User: The target is a bacterial HypC/HybG/HupF family hydrogenase formation chaperone.

Target sequence: MCLAIPGKVLETHLDHEMRMAKVEFGGIIKRICLEYVPEAKIGDYVLVHVGFALAIVDEEEAKRIYEMLESMGGLEELNDPPESERPPTQTLWRRVEPSEAVSLP

Starting nanobody, numbered sequentially: DVQLVESGGGLVQPGGSLRLSCAASESIFSFSLMAWYRQGPGEQRELVAVIDLFGNTNYADSVKGRFTISRDNAKNMVYLLMSNLRPEDTAVYYCNRAGTDPWGQGTQVTVSS

Advisor: All structures and binding outcomes here are computed predictions, and none has been checked by experiment.

User: What does N56→R do in the nanobody's CDR2?

Advisor: N56 rests against the target's C2, L3 and H49. The mutation is predicted to diminish binding, so the starting design remains the incumbent. The variant cannot be placed reliably on the target, perhaps because a long, charged arginine fits poorly beside the target's N-terminus.

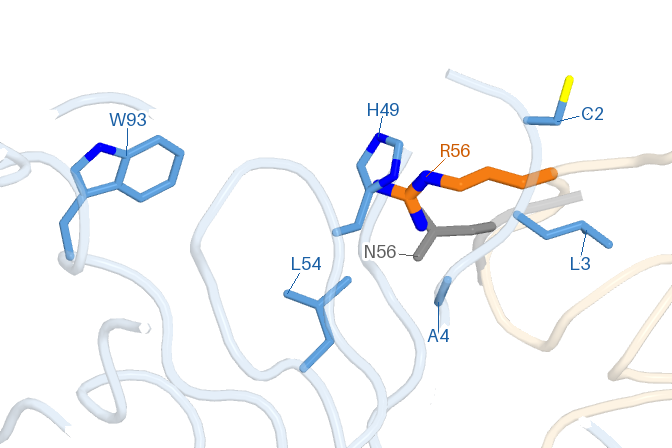
N56→R near the target's C2, L3 and H49, with the old side chain gray, the new one orange and target residues blue. Here and below, any dashes link polar atoms that lie close in one sampled model; the text goes by what most predictions agree on, which may be fewer bonds.

User: How about G99→L in CDR3?

Advisor: G99 only grazes the target's M68. Leucine is predicted to boost binding, and this variant becomes the incumbent. L99 lightly touches the target's E67, M68 and S71, while the pose shifts and the binder's R97 loses its salt bridge to target E61. Such light contacts hardly explain the gain, though replacing a flexible glycine may steady the loop.

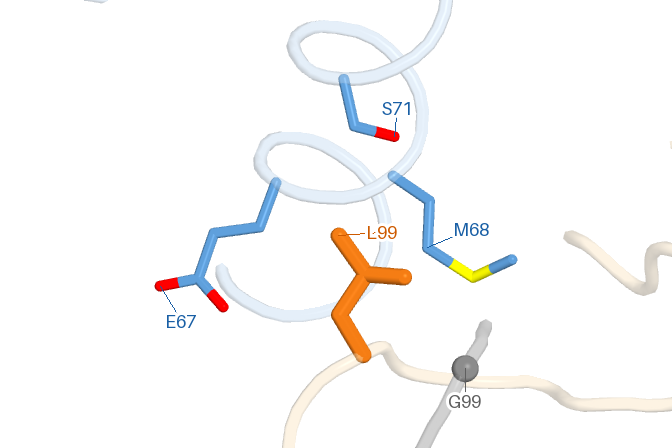
G99→L beside the target's E67, M68 and S71.

User: And L33→Y + N58→K + A98→P?

Advisor: In CDR1, L33 lies against the target's M68 and L69. N58 in CDR2 brushes target M1 and L3, and A98 in CDR3 meets target R64. Together the mutations are predicted to boost binding, and all are carried forward.

Y33 keeps the old contacts, adds the target's L3 and I65, and hydrogen-bonds to the backbone of target A4. K58 lies along the target's L3, M72 and G74, while P98 meets its R64, I65 and M68. Fuller coverage of this hydrophobic surface probably helps, but this variant cannot apportion the credit.

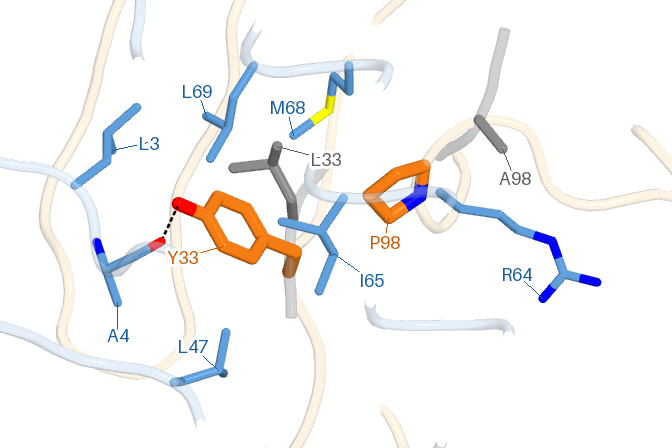
L33→Y and A98→P with the target's L3, A4, R64, I65, M68 and L69.

User: What happens with T57→K?

Advisor: T57, in CDR2, skims the target's M1 and L3. Predicted binding is essentially unchanged, and the incumbent stays. Lysine makes only glancing contact with target L3, suggesting that this side chain contributes little.

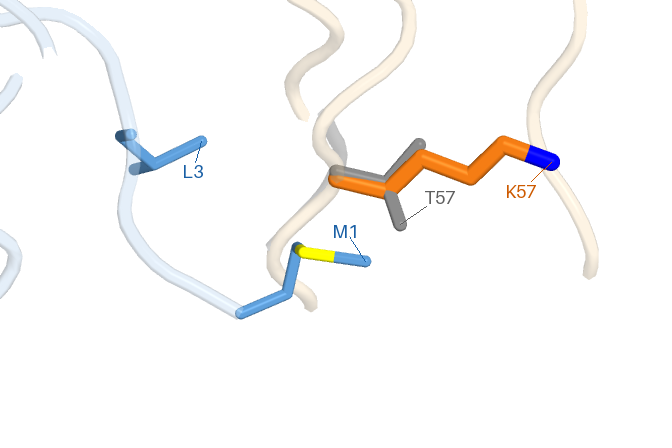
T57→K near the target's M1 and L3.

User: What about S32→A + Y59→L?

Advisor: S32 in CDR1 has faint contact with the target's E61, as does Y59 in CDR2 with its M72. The pair is predicted to boost binding and joins the incumbent. A32 nestles against target L47, and its backbone hydrogen-bonds to target E61, while L59 stays peripheral. A small nonpolar side chain plausibly suits that neighboring leucine, although neither mutation is tested alone.

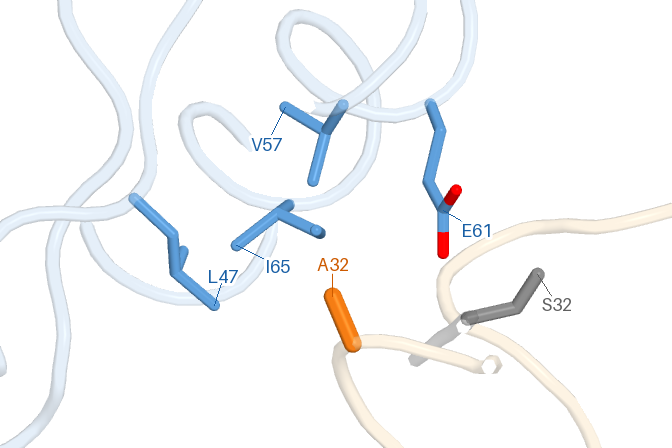
S32→A among the target's L47, V57, E61 and I65.

User: How does A32→V + R97→L + P98→F fare?

Advisor: A32 contacts the target's L47 and E61. In CDR3, R97 again has a salt bridge to target E61, though it lies near the like-charged target R64, and P98 rests on target I65 and M68. This combination is predicted to diminish binding sharply and is dropped. No dependable binding arrangement emerges. Removing the charge pair or crowding the target's helix with larger side chains could be responsible.

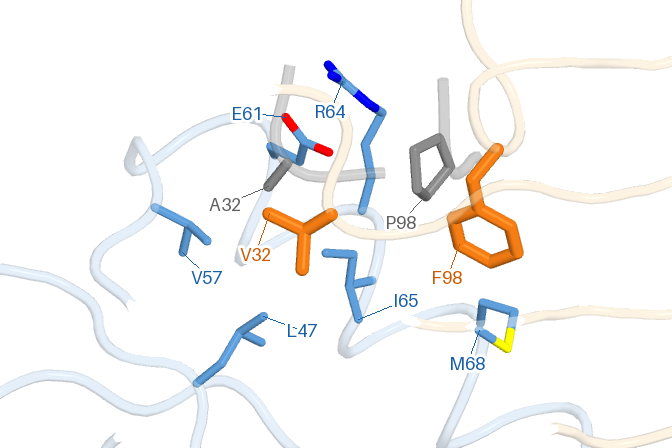
A32→V and P98→F with the target's L47, V57, E61, R64, I65 and M68.

User: And Y33→K + A35→L + F54→M?

Advisor: Y33 spans the target's L3, I65, M68 and L69 and bonds to its A4 backbone. A35 in CDR1 grazes target M68, and F54 in CDR2 covers target A4, L47 and L54. These mutations are predicted to diminish binding greatly, so the incumbent holds. The variant has no trustworthy placement. A charged lysine in tyrosine's hydrophobic niche is a likely problem, but the other mutations may contribute.

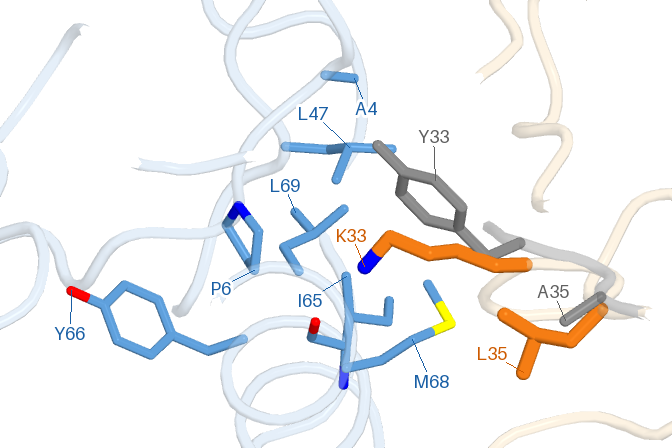
Y33→K and A35→L, with the variant laid onto the earlier design's pose, near the target's A4, L47, I65, M68 and L69.

User: What does F54→V do alone?

Advisor: It replaces the ring lying against the target's A4, L47 and L54. Binding is predicted to stay about level, and F54 is retained. Valine keeps only the contact with target L54. The binder's Y33 gains packing against target A4, while its A32 loses the hydrogen bond to target E61. The ring appears dispensable, at least when another hydrophobic residue replaces it.

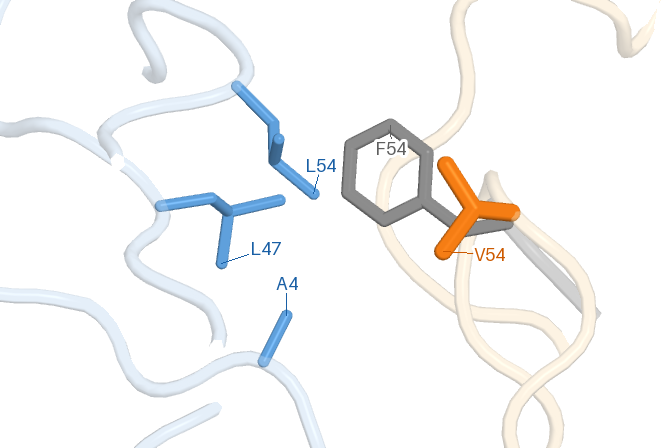
F54→V beside the target's A4, L47 and L54.

User: What about I28→L + L59→Y + L99→G?

Advisor: I28 in CDR1 has no lasting target contact, L59 brushes target M72, and L99 now leans on target E67. The set is predicted to diminish binding and is not kept. Neither L28 nor Y59 engages the target steadily, and G99 just skims its R64. The binder's Y33 and P98 also lose touch with target L69 and I65, respectively. Losing L99 is a plausible cause, given its earlier predicted benefit alone.

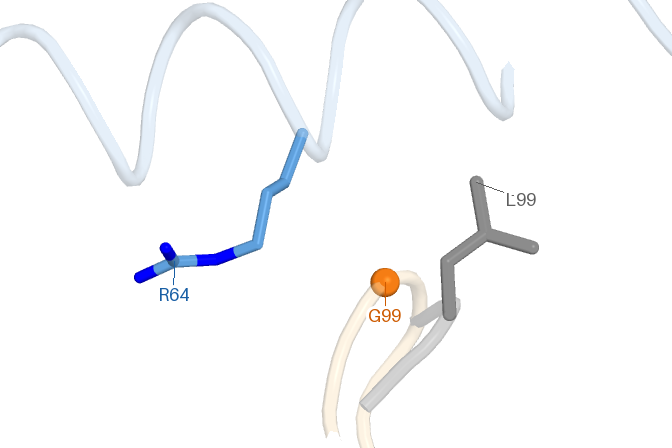
L99→G near the target's R64, with the old binder laid onto the new pose.

User: How about Y33→F + V50→I + K58→Y?

Advisor: Y33 bonds to the target's A4 backbone amid hydrophobic contacts. V50 in CDR2 sits against target L3, M68 and M72, and K58 against target L3, M72 and G74. Here the mutations are predicted to diminish binding substantially, leaving the incumbent in place.

F33 loses the hydrogen bond and target L69, I50 keeps valine's partners, and Y58 no longer reaches target G74. The missing tyrosine hydroxyl may matter, though its effect is not isolated.

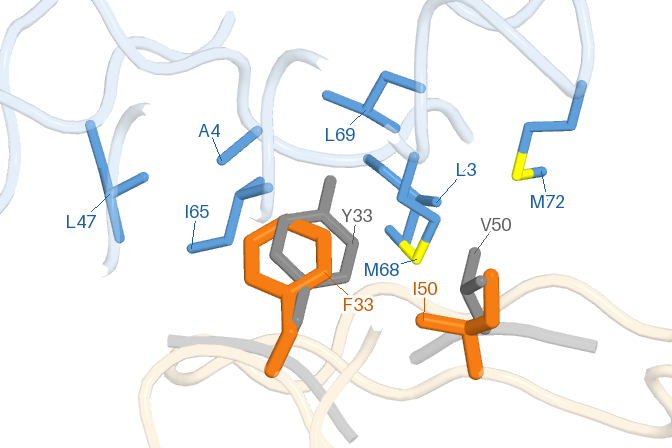
Y33→F and V50→I with the target's L3, A4, I65, M68, L69 and M72.

User: What if F54→V + T57→K are combined?

Advisor: F54 covers the target's A4, L47 and L54, while T57 grazes its L3. As with each mutation separately, predicted binding hardly moves, and the incumbent stays. V54 retains only target L54, and K57 still just brushes target L3. The binder's T100 loses a hydrogen bond to target R64 while its L99 gains contact there, possibly an even trade.

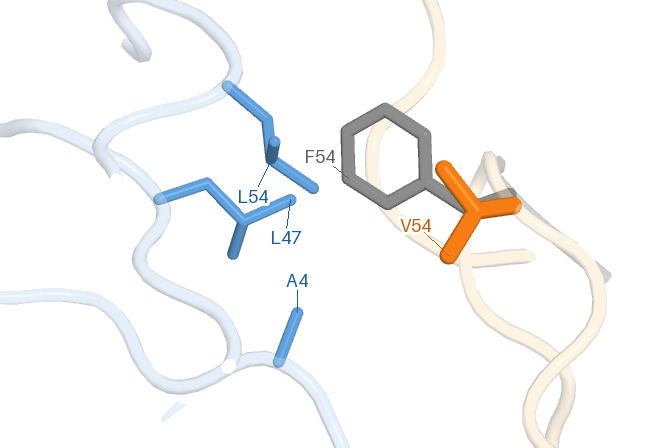
F54→V next to the target's A4, L47 and L54.

User: And D52→L + N56→G + R97→K?

Advisor: In CDR2, D52 hydrogen-bonds to the backbone of target A4, and N56 to that of target C2 while also touching target L3. R97 pairs with target E61. The variant is predicted to diminish binding severely and is set aside.

L52 touches the target's L3 and A4 without a hydrogen bond, G56 makes only faint contact, and K97 finds no steady partner despite its positive charge. These polar links probably matter collectively, but their individual worth is unresolved.

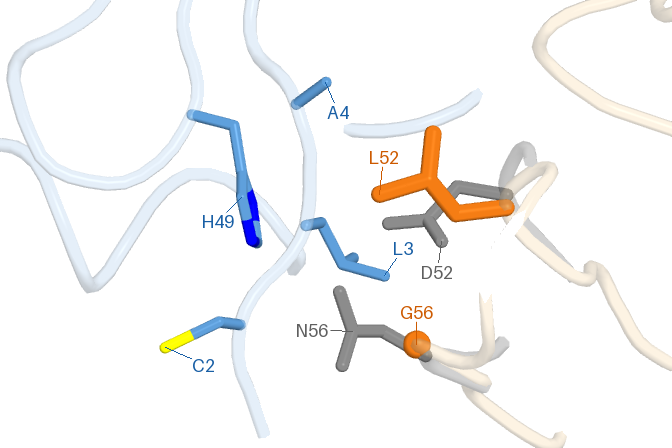
N56→G and D52→L near the target's C2, L3, A4 and H49, with the old binder laid onto the new pose.

User: What does Y33→L do by itself?

Advisor: It restores the starting residue where tyrosine touches the target's L3, I65, M68 and L69 and bonds to its A4 backbone. This single mutation is predicted to diminish binding greatly, so Y33 stays. Leucine reaches only target I65 and M68, and the binder's D52, L53 and P98 lose packing contacts too. Tyrosine seems to tie the target's N-terminus to its helix, which a shorter side chain without a hydroxyl cannot do.

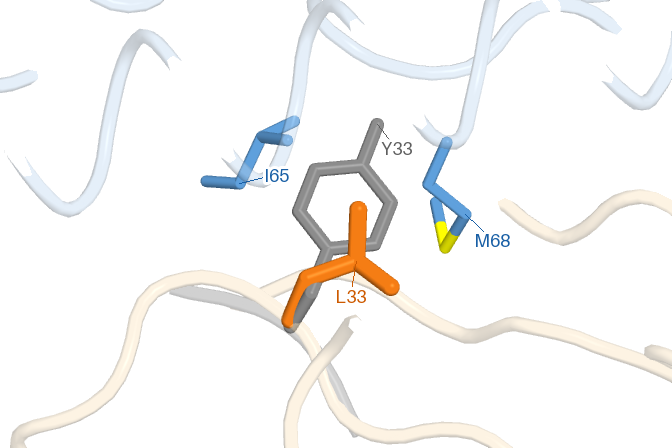
Y33→L by the target's I65 and M68, with the old binder laid onto the new pose.

User: How does V50→W fare?

Advisor: V50 sits against the target's L3, M68 and M72. Tryptophan is predicted to diminish binding markedly and is not adopted. It trades target M72 for L69. Despite some new contacts elsewhere, the binder's A32 and D52 lose their hydrogen bonds, and its Y33 loses target L3. The bulky ring probably pushes neighboring residues out of register.

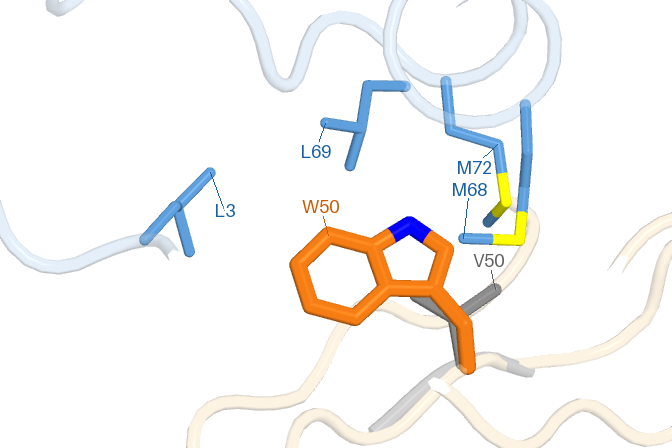
V50→W among the target's L3, M68, L69 and M72, with the old binder laid onto the new pose.

User: What about Y33→W + L99→V?

Advisor: Y33 links the target's N-terminus and helix, and L99 rests against target E67. The pair is predicted to diminish binding steeply, and the incumbent stands. W33 keeps all of tyrosine's partners, including the hydrogen bond to target A4. V99 meets target E61 instead of E67, and the binder's T100 loses its bond to target R64. The CDR3 change may be responsible, but the contacts do not clearly explain so large a drop.

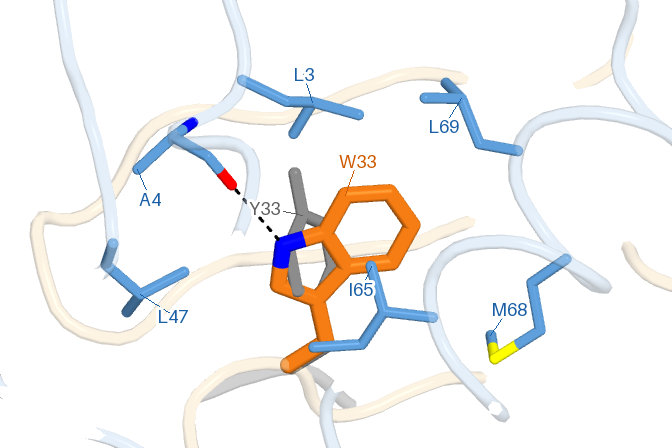
Y33→W with the target's L3, A4, L47, I65, M68 and L69.

User: And F31→L?

Advisor: F31, in CDR1, only skims the target's E61. No appreciable change in binding is predicted, so the incumbent keeps F31. Leucine makes the same faint contact, consistent with a position at the rim of the interface.

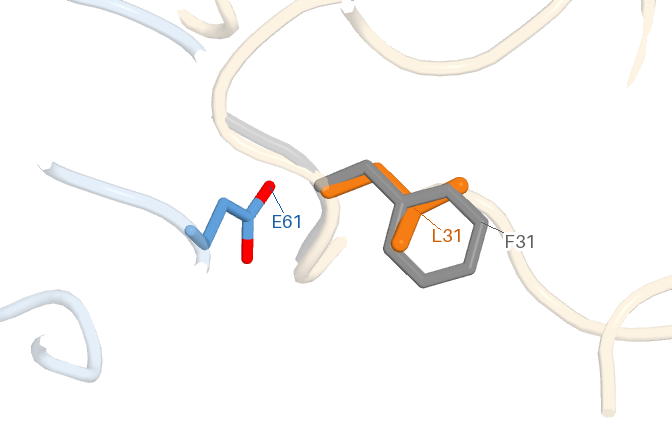
F31→L near the target's E61.

User: What happens with A32→K?

Advisor: A32 touches the target's L47 and bonds through its backbone to target E61. Lysine is predicted to diminish binding strongly and is rejected. It reaches target L47 and V57, but the hydrogen bond disappears and no salt bridge replaces it. The binder's Y33 also loses target L69. A long, charged side chain seems ill suited to this hydrophobic spot.

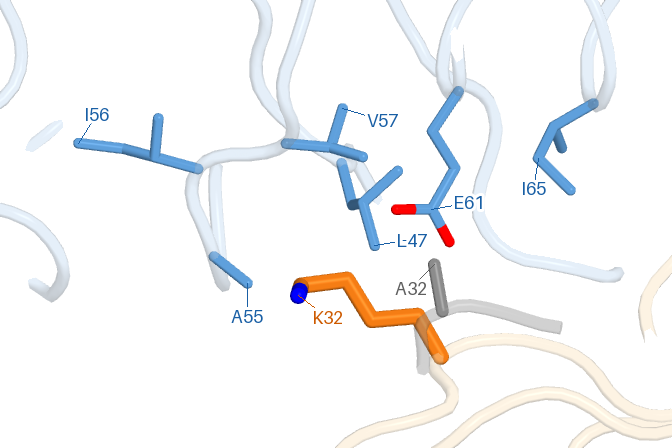
A32→K among the target's L47, A55, I56, V57, E61 and I65.

User: Which design is best overall, and what does this target want from a binder?

Advisor: The best is the incumbent carrying S32→A + L33→Y + N58→K + Y59→L + A98→P + G99→L: DVQLVESGGGLVQPGGSLRLSCAASESIFSFAYMAWYRQGPGEQRELVAVIDLFGNTKLADSVKGRFTISRDNAKNMVYLLMSNLRPEDTAVYYCNRPLTDPWGQGTQVTVSS

It is predicted to boost binding greatly over the start, with moderate confidence in the modelled interface.

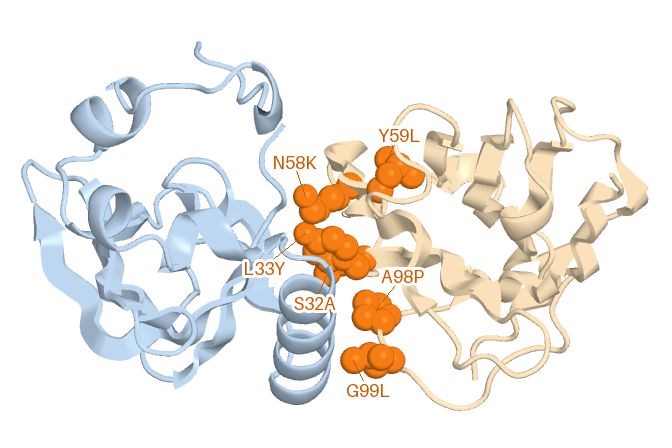
The whole final complex, with the target pale blue, the binder pale orange and side chains that differ from the start as orange spheres.

The predictions favor covering the hydrophobic surface formed by the target's L3, I65, M68, L69 and M72 while hydrogen-bonding to its N-terminal backbone. On the binder, tyrosine at 33 does both, supported by a compact V50 and framework L47. A small alanine suits position 32, and leucine is preferred to glycine at 99. The binder's D52, N56 and R97 supply polar links to the target's A4, C2 and E61, respectively. K58 and P98 extend the packing, though their support comes only from combined mutations.

Binder positions 31, 54 and 57 tolerate the substitutions tried. The predictions argue against lysine at 32, leucine at 33, tryptophan at 50, arginine at 56, and stripping away the polar links together.